# Mutating a nanobody against a YolD-like protein

The surface this nanobody covers on its target, a YolD-like protein, is a stretch of beta strands bordered by loops. Hydrophobic side chains lie along the strands, with polar and charged groups around them. Everything said here about structures and binding is computed, and none of it has been measured.

Target sequence: MEEKTVSPIKKLTKLVTHTSYQLFDSFVNDTEKIAENVRLQRKFILELQKAATQHSLVILQVRANHKSNKYETLSGWVATKTIEKEVVMIRLRNQGQQLRMIPIEQIERITSLSPAGTQERLSK

Starting nanobody: QVQLQESGGGLVQPGGSLRLSCAASGDTDGIIKVGWYRQSPGKQRELVATITVFGNTKHVYSVKGRFTISRENAKNAWYLQMNSLKPEDTGVYYCHAGAVFRPSSWGQGTQVTVSS

Folding the sequences together gives this model.
């Protein structure tokens, strides 16, 4: 009963003691990368929500598509009040107020500038 | 890259006016601040005025009330309106763009000469 309520960390530790070192190293590294990506996506979402509230300019470096090594720079304002389904709508600064839907996972770097002069920088 | 092109310099008499223009092309989405600088003969390049992406401006004391920095909405162009020009304003005027995710850029400059 209490084994089912044991934290994921204890379950991971038991798995580590029963696997080969090569498989163990790969599993641990993958788990840490996944956890870091989740935390980073949460940071991006919180910063974008803050920028929406503060009317901050956001400058984003995004991948052109999911598989691309090419990046583009976009700038504008967050057009959504809440970020749902891990996408953000940006009203572009330099393209006639065009709206652009950007998956959070494709964002590589964020710089936000508030009208009050505060600046925040987040990177993967 | 961001490329900057200044224009509008020339020869003018004391008390006259000039309007400098700076046009940006290339990867301009990262530009967050633009400034005008000048280099007078025998002196170092010095700041004249800045404008942020939010339209906030700052001018150095020596040009306050005479010079006004501004920008063109919806375009990547900036201006320096120079009124009540003095011989001390003579120099090469440069546009500078500060950018995120890209190096800052300078234009090649435009000559302003104020003399009788």
């Amino acid at each position: 009963m209490e084994e089912k309520t044991v934290s994921p960390i204890k379950k991971l530790t038991k798995l580590v003691t029963h696997t080969s070192y090569q498989l163990f190293d790969s599993f641990v590294n993958d788990t840490e990368k996944i956890a870091e990506n989740v935390r980073l996506q949460r940071k991006f979402i919180l910063e974008l929500q803050k920028a929406a509230t503060q009317h901050s300019l956001v400058i984003l470096q995004v991948r052109a598509n999911h598989k691309s090594n090419k990046y583009e720079t976009l700038s504008g304002w967050v057009a959504t009040k809440t970020i749902e389904k891990e996408v953000v709508m940006i009203r572009l600064r330099n393209q006639g107020q065009q709206l652009r839907m950007i998956p959070i996972e494709q964002i590589e770097r964020i710089t936000s500038l508030s009208p009050a002069g505060t600046q925040e920088r987040l990177s993967k | 890259q961001v490329q900057l092109q200044e224009s509008g310099g020339g020869l003018v008499q004391p008390g006259g006016s000039l309007r400098l223009s700076c046009a940006a092309s290339g990867d301009t989405d990262g530009i967050i601040k633009v400034g005008w600088y000048r280099q007078s003969p025998g002196k170092q390049r010095e700041l004249v005025a800045t404008i942020t992406v939010f339209g906030n401006t700052k001018h150095v004391y020596s040009v306050k009330g005479r010079f006004t920095i501004s920008r063109e909405n919806a375009k990547n162009a900036w201006y320096l309106q120079m009124n009540s020009l003095k011989p001390e304003d003579t120099g090469v005027y440069y546009c500078h763009a500060g950018a995120v995710f890209r190096p800052s850029s300078w234009g090649q400059g435009t000559q302003v000469t104020v003399s009788s």

Residues are numbered sequentially along each chain, without an antibody numbering scheme. The nanobody starts with all three of its binding loops on the target. In CDR1, Asp29 lies along the target's Thr73, Leu74 and Ser75 and reaches its Arg93–Asn94 loop. In CDR2, Val53 and Phe54 meet a patch that includes target Leu57, Leu113 and Pro115. In CDR3, Val100 and Phe101 cover target Ile59 and its neighbours.

Every mutation is in the nanobody. Each mutant is built on, and compared with, the running best, which at first is the starting design.

## Gly30→Asn/Ile32→Val/Phe54→Trp

This triple mutant is expected to hurt binding badly. Gly30 and Ile32 only graze the target near Ile59, while Phe54 rests on target Leu113, Ser114 and Pro115. The mutant has no reliable placement, so its contacts cannot be read. The larger tryptophan may crowd that patch, but either CDR1 mutation could also be responsible.

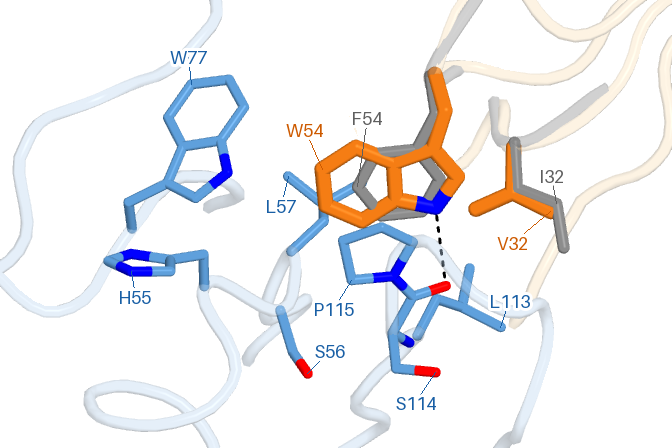
Phe54→Trp and Ile32→Val near target Leu57, Leu113 and Pro115, with old side chains gray, new ones orange and target residues blue. In every panel, a dashed line is a polar contact in that particular model; the text counts only contacts that most of the models share.

## Gly30→Ser/Ile31→Val/Arg102→Pro

Together these mutations are expected to reduce affinity, and again no dependable complex emerges. The original residues make light contact, apart from a hydrogen bond from the Ile31 backbone to target Arg93. Losing a flexible glycine or adding a rigid proline can reshape a loop, which is one possible explanation.

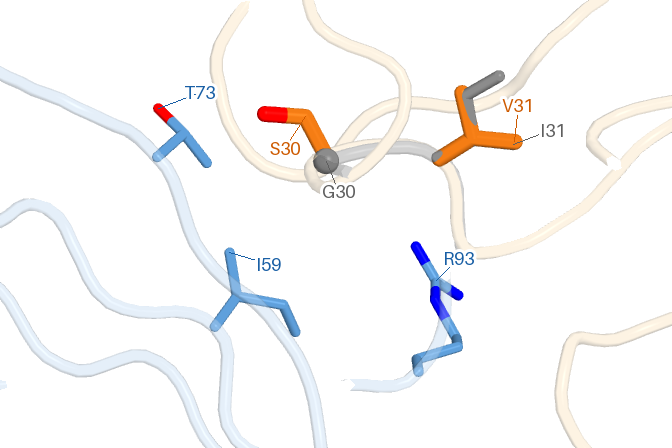
Gly30→Ser and Ile31→Val beside target Ile59, Thr73 and Arg93.

## Asp29→His

Histidine here is expected to leave affinity about where it is. Like aspartate, it lies against target Thr73, Leu74 and Ser75 and hydrogen-bonds to Ser75. It rests against target Asn94 without aspartate's hydrogen bond there, while the nanobody's Thr28 backbone gains one to target Arg93. A negative charge therefore seems unnecessary at position 29. The starting design remains the running best.

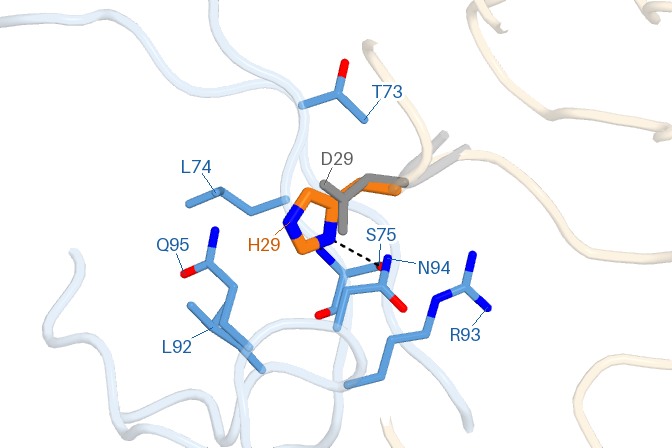
Asp29→His among target Thr73, Leu74, Ser75, Arg93 and Asn94.

## Phe54→Lys

A large loss of affinity is expected from this single mutation. The phenylalanine ring covers target Leu113, Ser114 and Pro115, whereas the lysine mutant cannot be placed with confidence. A long, charged side chain is probably a poor match for this mostly nonpolar patch, where it would give up water and gain little in return.

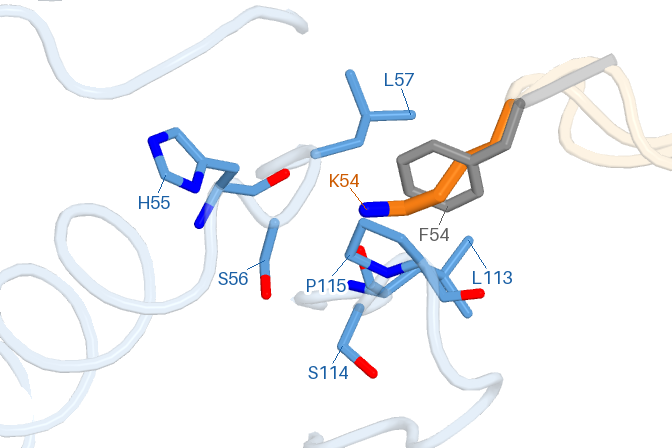
Phe54→Lys superimposed on the earlier design's pose, near target Leu57, Leu113 and Pro115.

## Phe54→Val

Valine is expected to enhance affinity greatly. Where the ring lay across target Leu113 through Pro115, the smaller side chain sits against Leu57 and Leu113. Elsewhere, nanobody Asn56 gains a hydrogen bond to the backbone of target Pro115, Ile32 reaches target Gln119, and Asp29 settles against target Asn94. Val53 loosens its contacts, and Ile31 loses its backbone bond to target Arg93.

A compact hydrophobic residue may let the neighbouring loops seat better while still covering the leucines. This mutant becomes the running best.

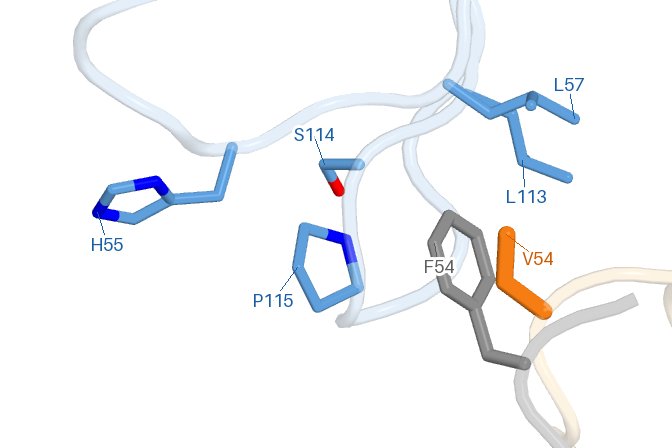
Phe54→Val with target Leu57, Leu113, Ser114 and Pro115.

## Thr28→Ile

This mutation is expected neither to help nor to hurt appreciably. Threonine only brushes target Arg93 and Asn94, and isoleucine makes firmer contact with Asn94. Extra hydrocarbon against a polar loop residue apparently adds little, and the running best keeps Thr28.

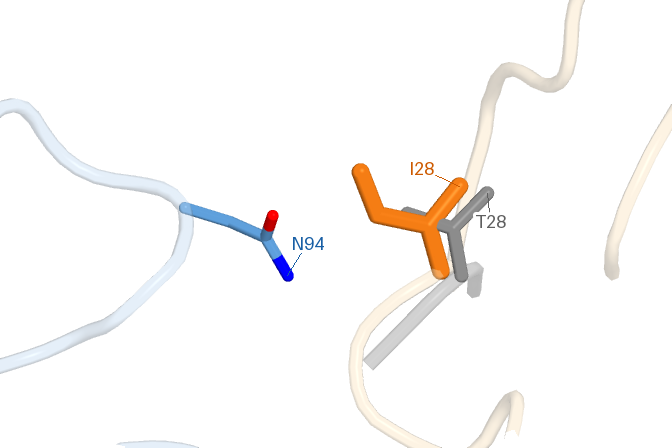
Thr28→Ile next to target Asn94.

## Asp29→Ser/Ile32→Asn/Phe101→His

The combination is expected to reduce affinity sharply, and it leaves no trustworthy pose. Asp29 had hydrogen-bonded to target Ser75 and Asn94, Ile32 had covered target Ile59, Leu113 and Gln119, and Phe101 had spanned target Ile59, Leu60, Gln61 and Arg109. Making both hydrophobic residues polar plausibly weakens the cover over Ile59, although the shorter serine may contribute too.

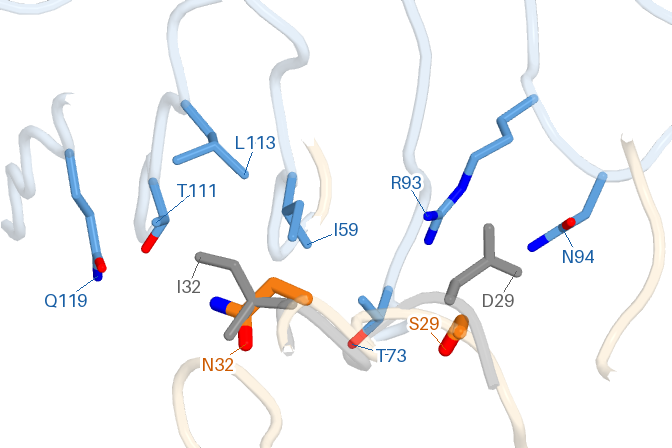
Asp29→Ser and Ile32→Asn superimposed on the earlier design's pose, with target Ile59, Thr73, Asn94 and Leu113.

## Val54→Leu/Asn56→Arg/Lys58→Gln

These mutations are expected to hurt. Leu54 touches the same target leucines as valine, and Arg56 bonds to the backbone of target Pro115 and Ala116, where asparagine used Pro115 and Gly117. Position 58 makes no lasting contact in either form.

Farther away, nanobody Asp29 loses contacts with target Leu74, Ser75 and Asn94, and framework Arg71 comes close to the similarly charged target Arg93. The bulkier CDR2 may shift the nanobody unfavourably, but no single mutation can be blamed.

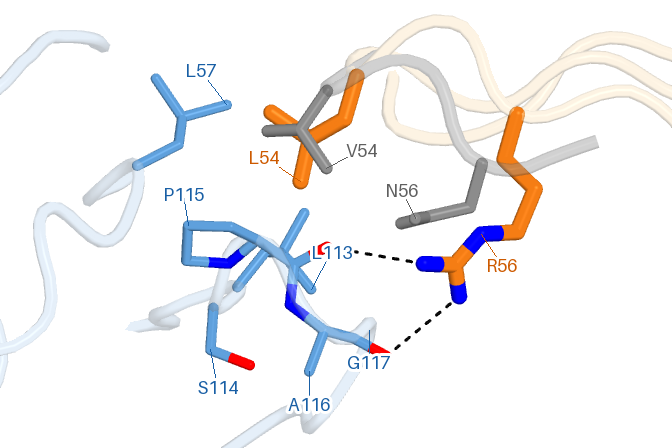
Val54→Leu and Asn56→Arg near target Leu57, Leu113, Pro115 and Ala116.

## Thr28→Leu

Little change in affinity is expected. Leucine, like threonine, merely skims target Arg93 and Asn94. Nanobody Ile31 regains its backbone bond to Arg93, while Asp29 rests less closely on Asn94. Position 28 looks like a tolerant spot on the rim, and the running best is unchanged.

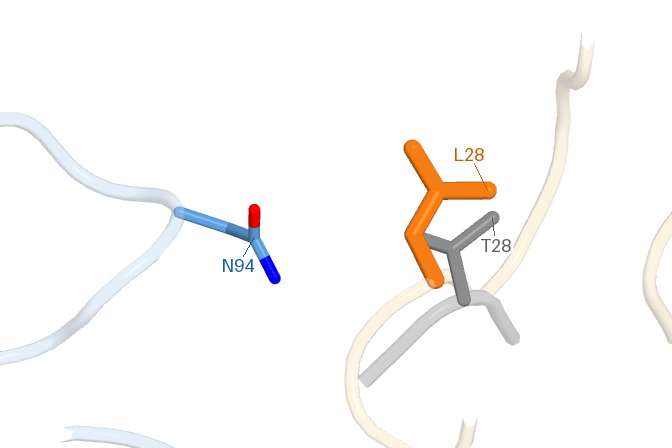
Thr28→Leu next to target Asn94.

## Thr28→Ile/Lys33→Ser/Val53→Glu

This set is expected to enhance affinity. Val53 had only faint contact with target Leu57, Arg93 and Leu113, whereas Glu53 forms a salt bridge with Arg93. Ile28 rests on target Asn94, and position 33 stays clear of the target. The Ile31 backbone bond to Arg93 returns, and Val54 loses contact with Leu57.

Pairing a carboxylate with the arginine is an attractive explanation, especially as Thr28→Ile alone made little difference. Lys33→Ser also removes a positive charge, however, and the two effects are not separated. All three mutations enter the running best.

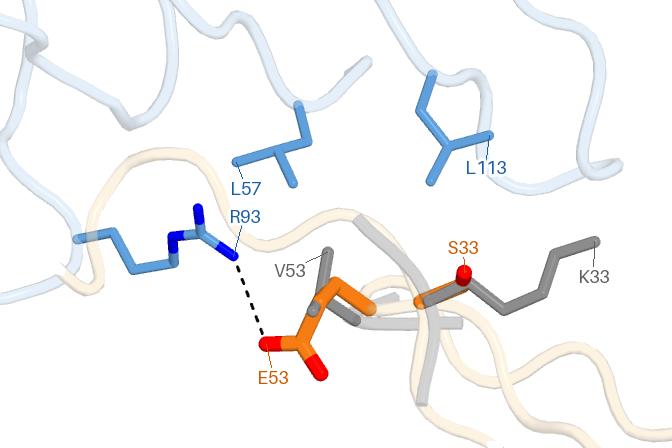
Val53→Glu and Lys33→Ser with target Leu57, Arg93 and Leu113.

## Glu53→Ile/Val100→Ala/Phe101→Leu

Binding is expected to be hurt severely, and the mutant has no convincing position on the target. Isoleucine cannot form the salt bridge to target Arg93. Alanine offers less surface than Val100 did to target Ile59 and Thr111, and leucine replaces the broad ring that reached from Ile59 to Arg109. Any of these losses could matter.

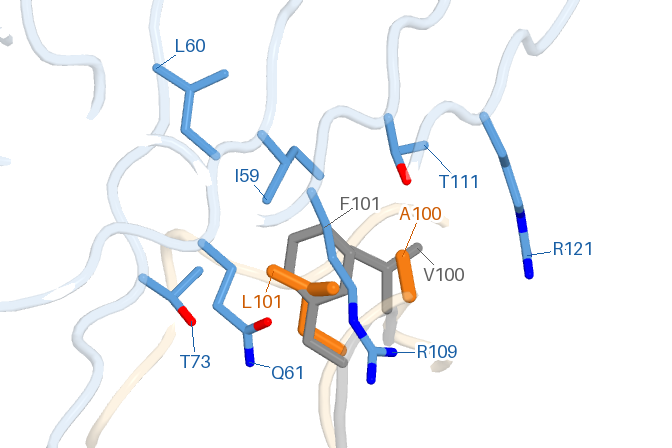
Phe101→Leu and Val100→Ala superimposed on the earlier design's pose, over target Ile59, Gln61, Arg109 and Thr111.

## Gly30→Ala

Adding one methyl group is expected to help. Alanine, like glycine, only lightly touches target Ile59 and Thr73. Nanobody Phe101 gains contact with Thr73, while Asp29 loses a backbone hydrogen bond to target Ser75. These small shifts do not clearly explain the gain, though alanine may steady CDR1 by restricting its backbone. Ala30 is carried into the running best.

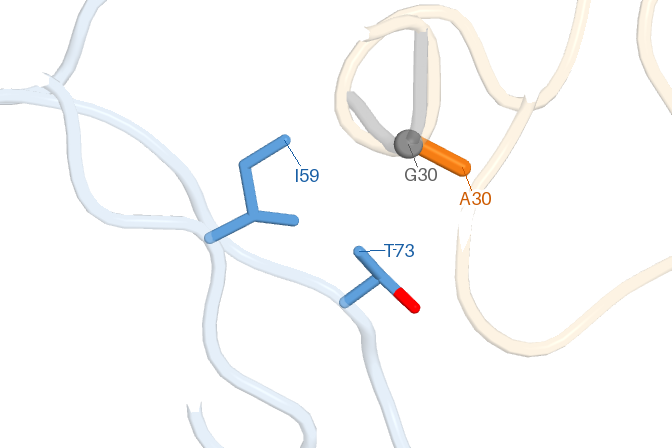
Gly30→Ala beside target Ile59 and Thr73.

## Ile28→Thr/Asn56→Ile/Arg102→Tyr

Affinity is expected to be reduced in this mutant. Thr28 loosens the contact with target Asn94, and Tyr102 hydrogen-bonds to target Thr73 just as arginine did. Ile56 leans on target Ala116 but lacks asparagine's hydrogen bonds to the backbone of Pro115 and Gly117. Leaving those polar groups without their partner is a likely cost, though it is not tested alone.

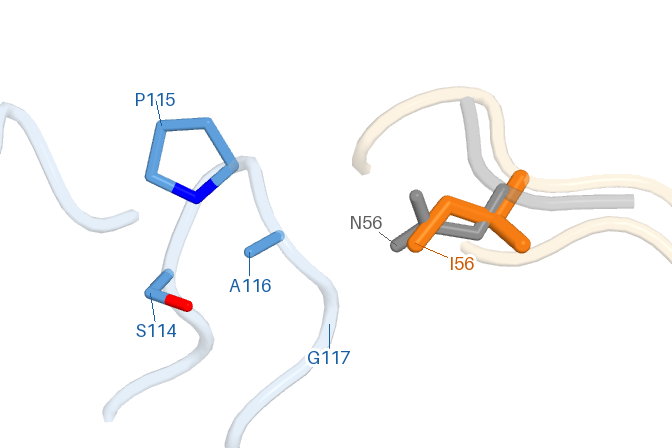
Asn56→Ile alongside target Ser114, Pro115, Ala116 and Gly117.

## Ile28→Thr/Ala30→Ser/Val54→Leu

Though chemically modest, these mutations are expected to reduce affinity substantially. The nanobody adopts a different pose. Position 54 leaves target Leu113 and Pro115 for Trp77, position 30 moves from target Ile59 and Thr73 to graze Arg93, and position 28 loses Asn94. Leu54 and Ser30 have each appeared in another unfavourable combination, which casts suspicion on both without isolating either.

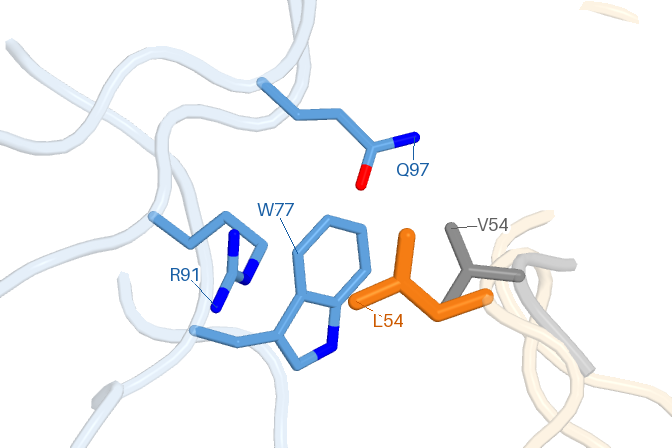
Val54→Leu near target Trp77, Arg91 and Gln97, with the previous nanobody superimposed on the mutant's pose.

## Asp29→Met/Ile31→Met/Ile32→Leu

Rewriting CDR1 this way is expected to hurt a great deal, and no reliable complex is found. Methionine cannot reproduce the side-chain hydrogen bonds from Asp29 to target Ser75 and Asn94. Leucine branches differently from Ile32 and may fit less well against target Ile59 and Leu113. Ile31 had bonded to the target through its backbone, so the effect of Met31 is harder to judge.

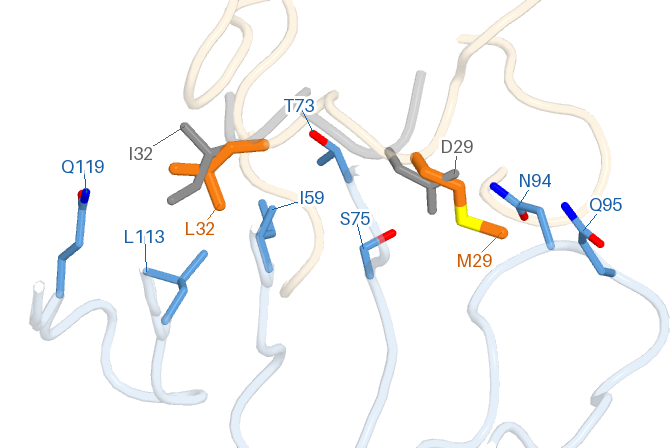
Asp29→Met and Ile32→Leu with target Ile59, Ser75, Asn94 and Leu113.

## Phe101→Thr

On its own, this mutation is expected to cause a steep reduction in affinity. Phenylalanine spreads over target Ile59, Leu60, Gln61, Thr73 and Arg109, while the threonine mutant has no credible pose. A small polar residue probably cannot cover so broad a surface. The histidine and leucine mutants fit this reading, although both carried other mutations.

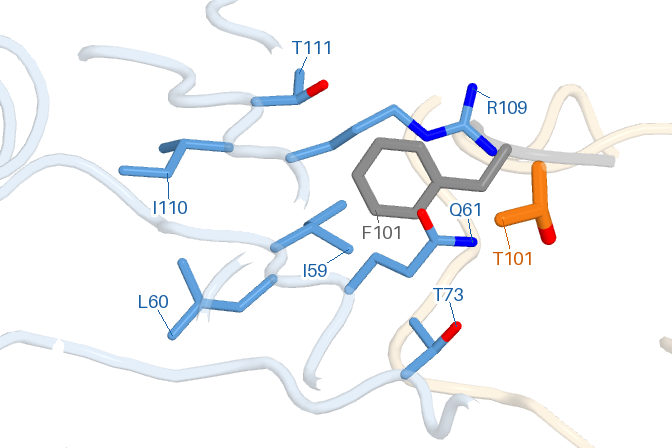
Phe101→Thr superimposed on the earlier design's pose, over target Ile59, Leu60, Gln61, Thr73 and Arg109.

## The final design and what the target favours

The best design overall carries Thr28→Ile/Gly30→Ala/Lys33→Ser/Val53→Glu/Phe54→Val. Its interface is modelled with confidence, and it is expected to bind far better than the starting nanobody.

Final nanobody: QVQLQESGGGLVQPGGSLRLSCAASGDIDAIISVGWYRQSPGKQRELVATITEVGNTKHVYSVKGRFTISRENAKNAWYLQMNSLKPEDTGVYYCHAGAVFRPSSWGQGTQVTVSS

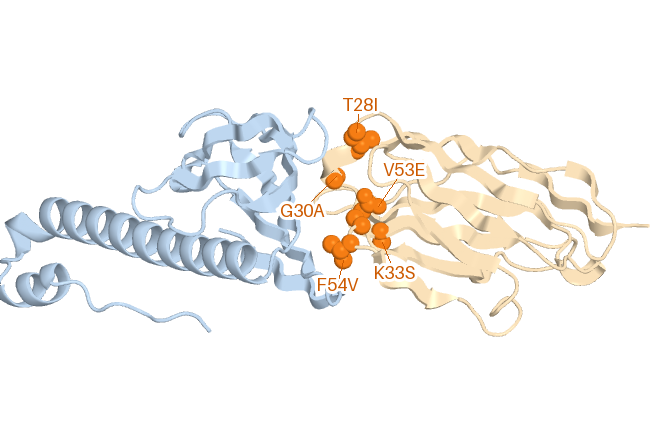
The whole final complex, with the target pale blue, the nanobody pale orange and side chains that differ from the start shown as orange spheres.

The predictions favour hydrophobic cover over the target's strands, with size matched to each site. Nanobody position 101 does best with a broad aromatic ring beside target Ile59, and position 54 with a compact valine against target Leu113 and Pro115. Single mutations support both choices. Ile32 and Val100 complete the cover, though they were only changed in combinations.

Around that centre, the predictions favour polar partners. Position 29 accepts aspartate or histidine to hydrogen-bond with target Ser75. With less direct evidence, glutamate at 53 suits target Arg93, and asparagine at 56 suits the backbone at Pro115 and Gly117. Alanine is preferred to glycine at 30, while position 28 tolerates threonine, isoleucine or leucine.

The clearest things to avoid are lysine at 54 and a small polar residue at 101. The predictions also argue for caution with anything bulkier than valine at 54, polar residues at 30, and purely hydrophobic replacements at 29, 53 or 56.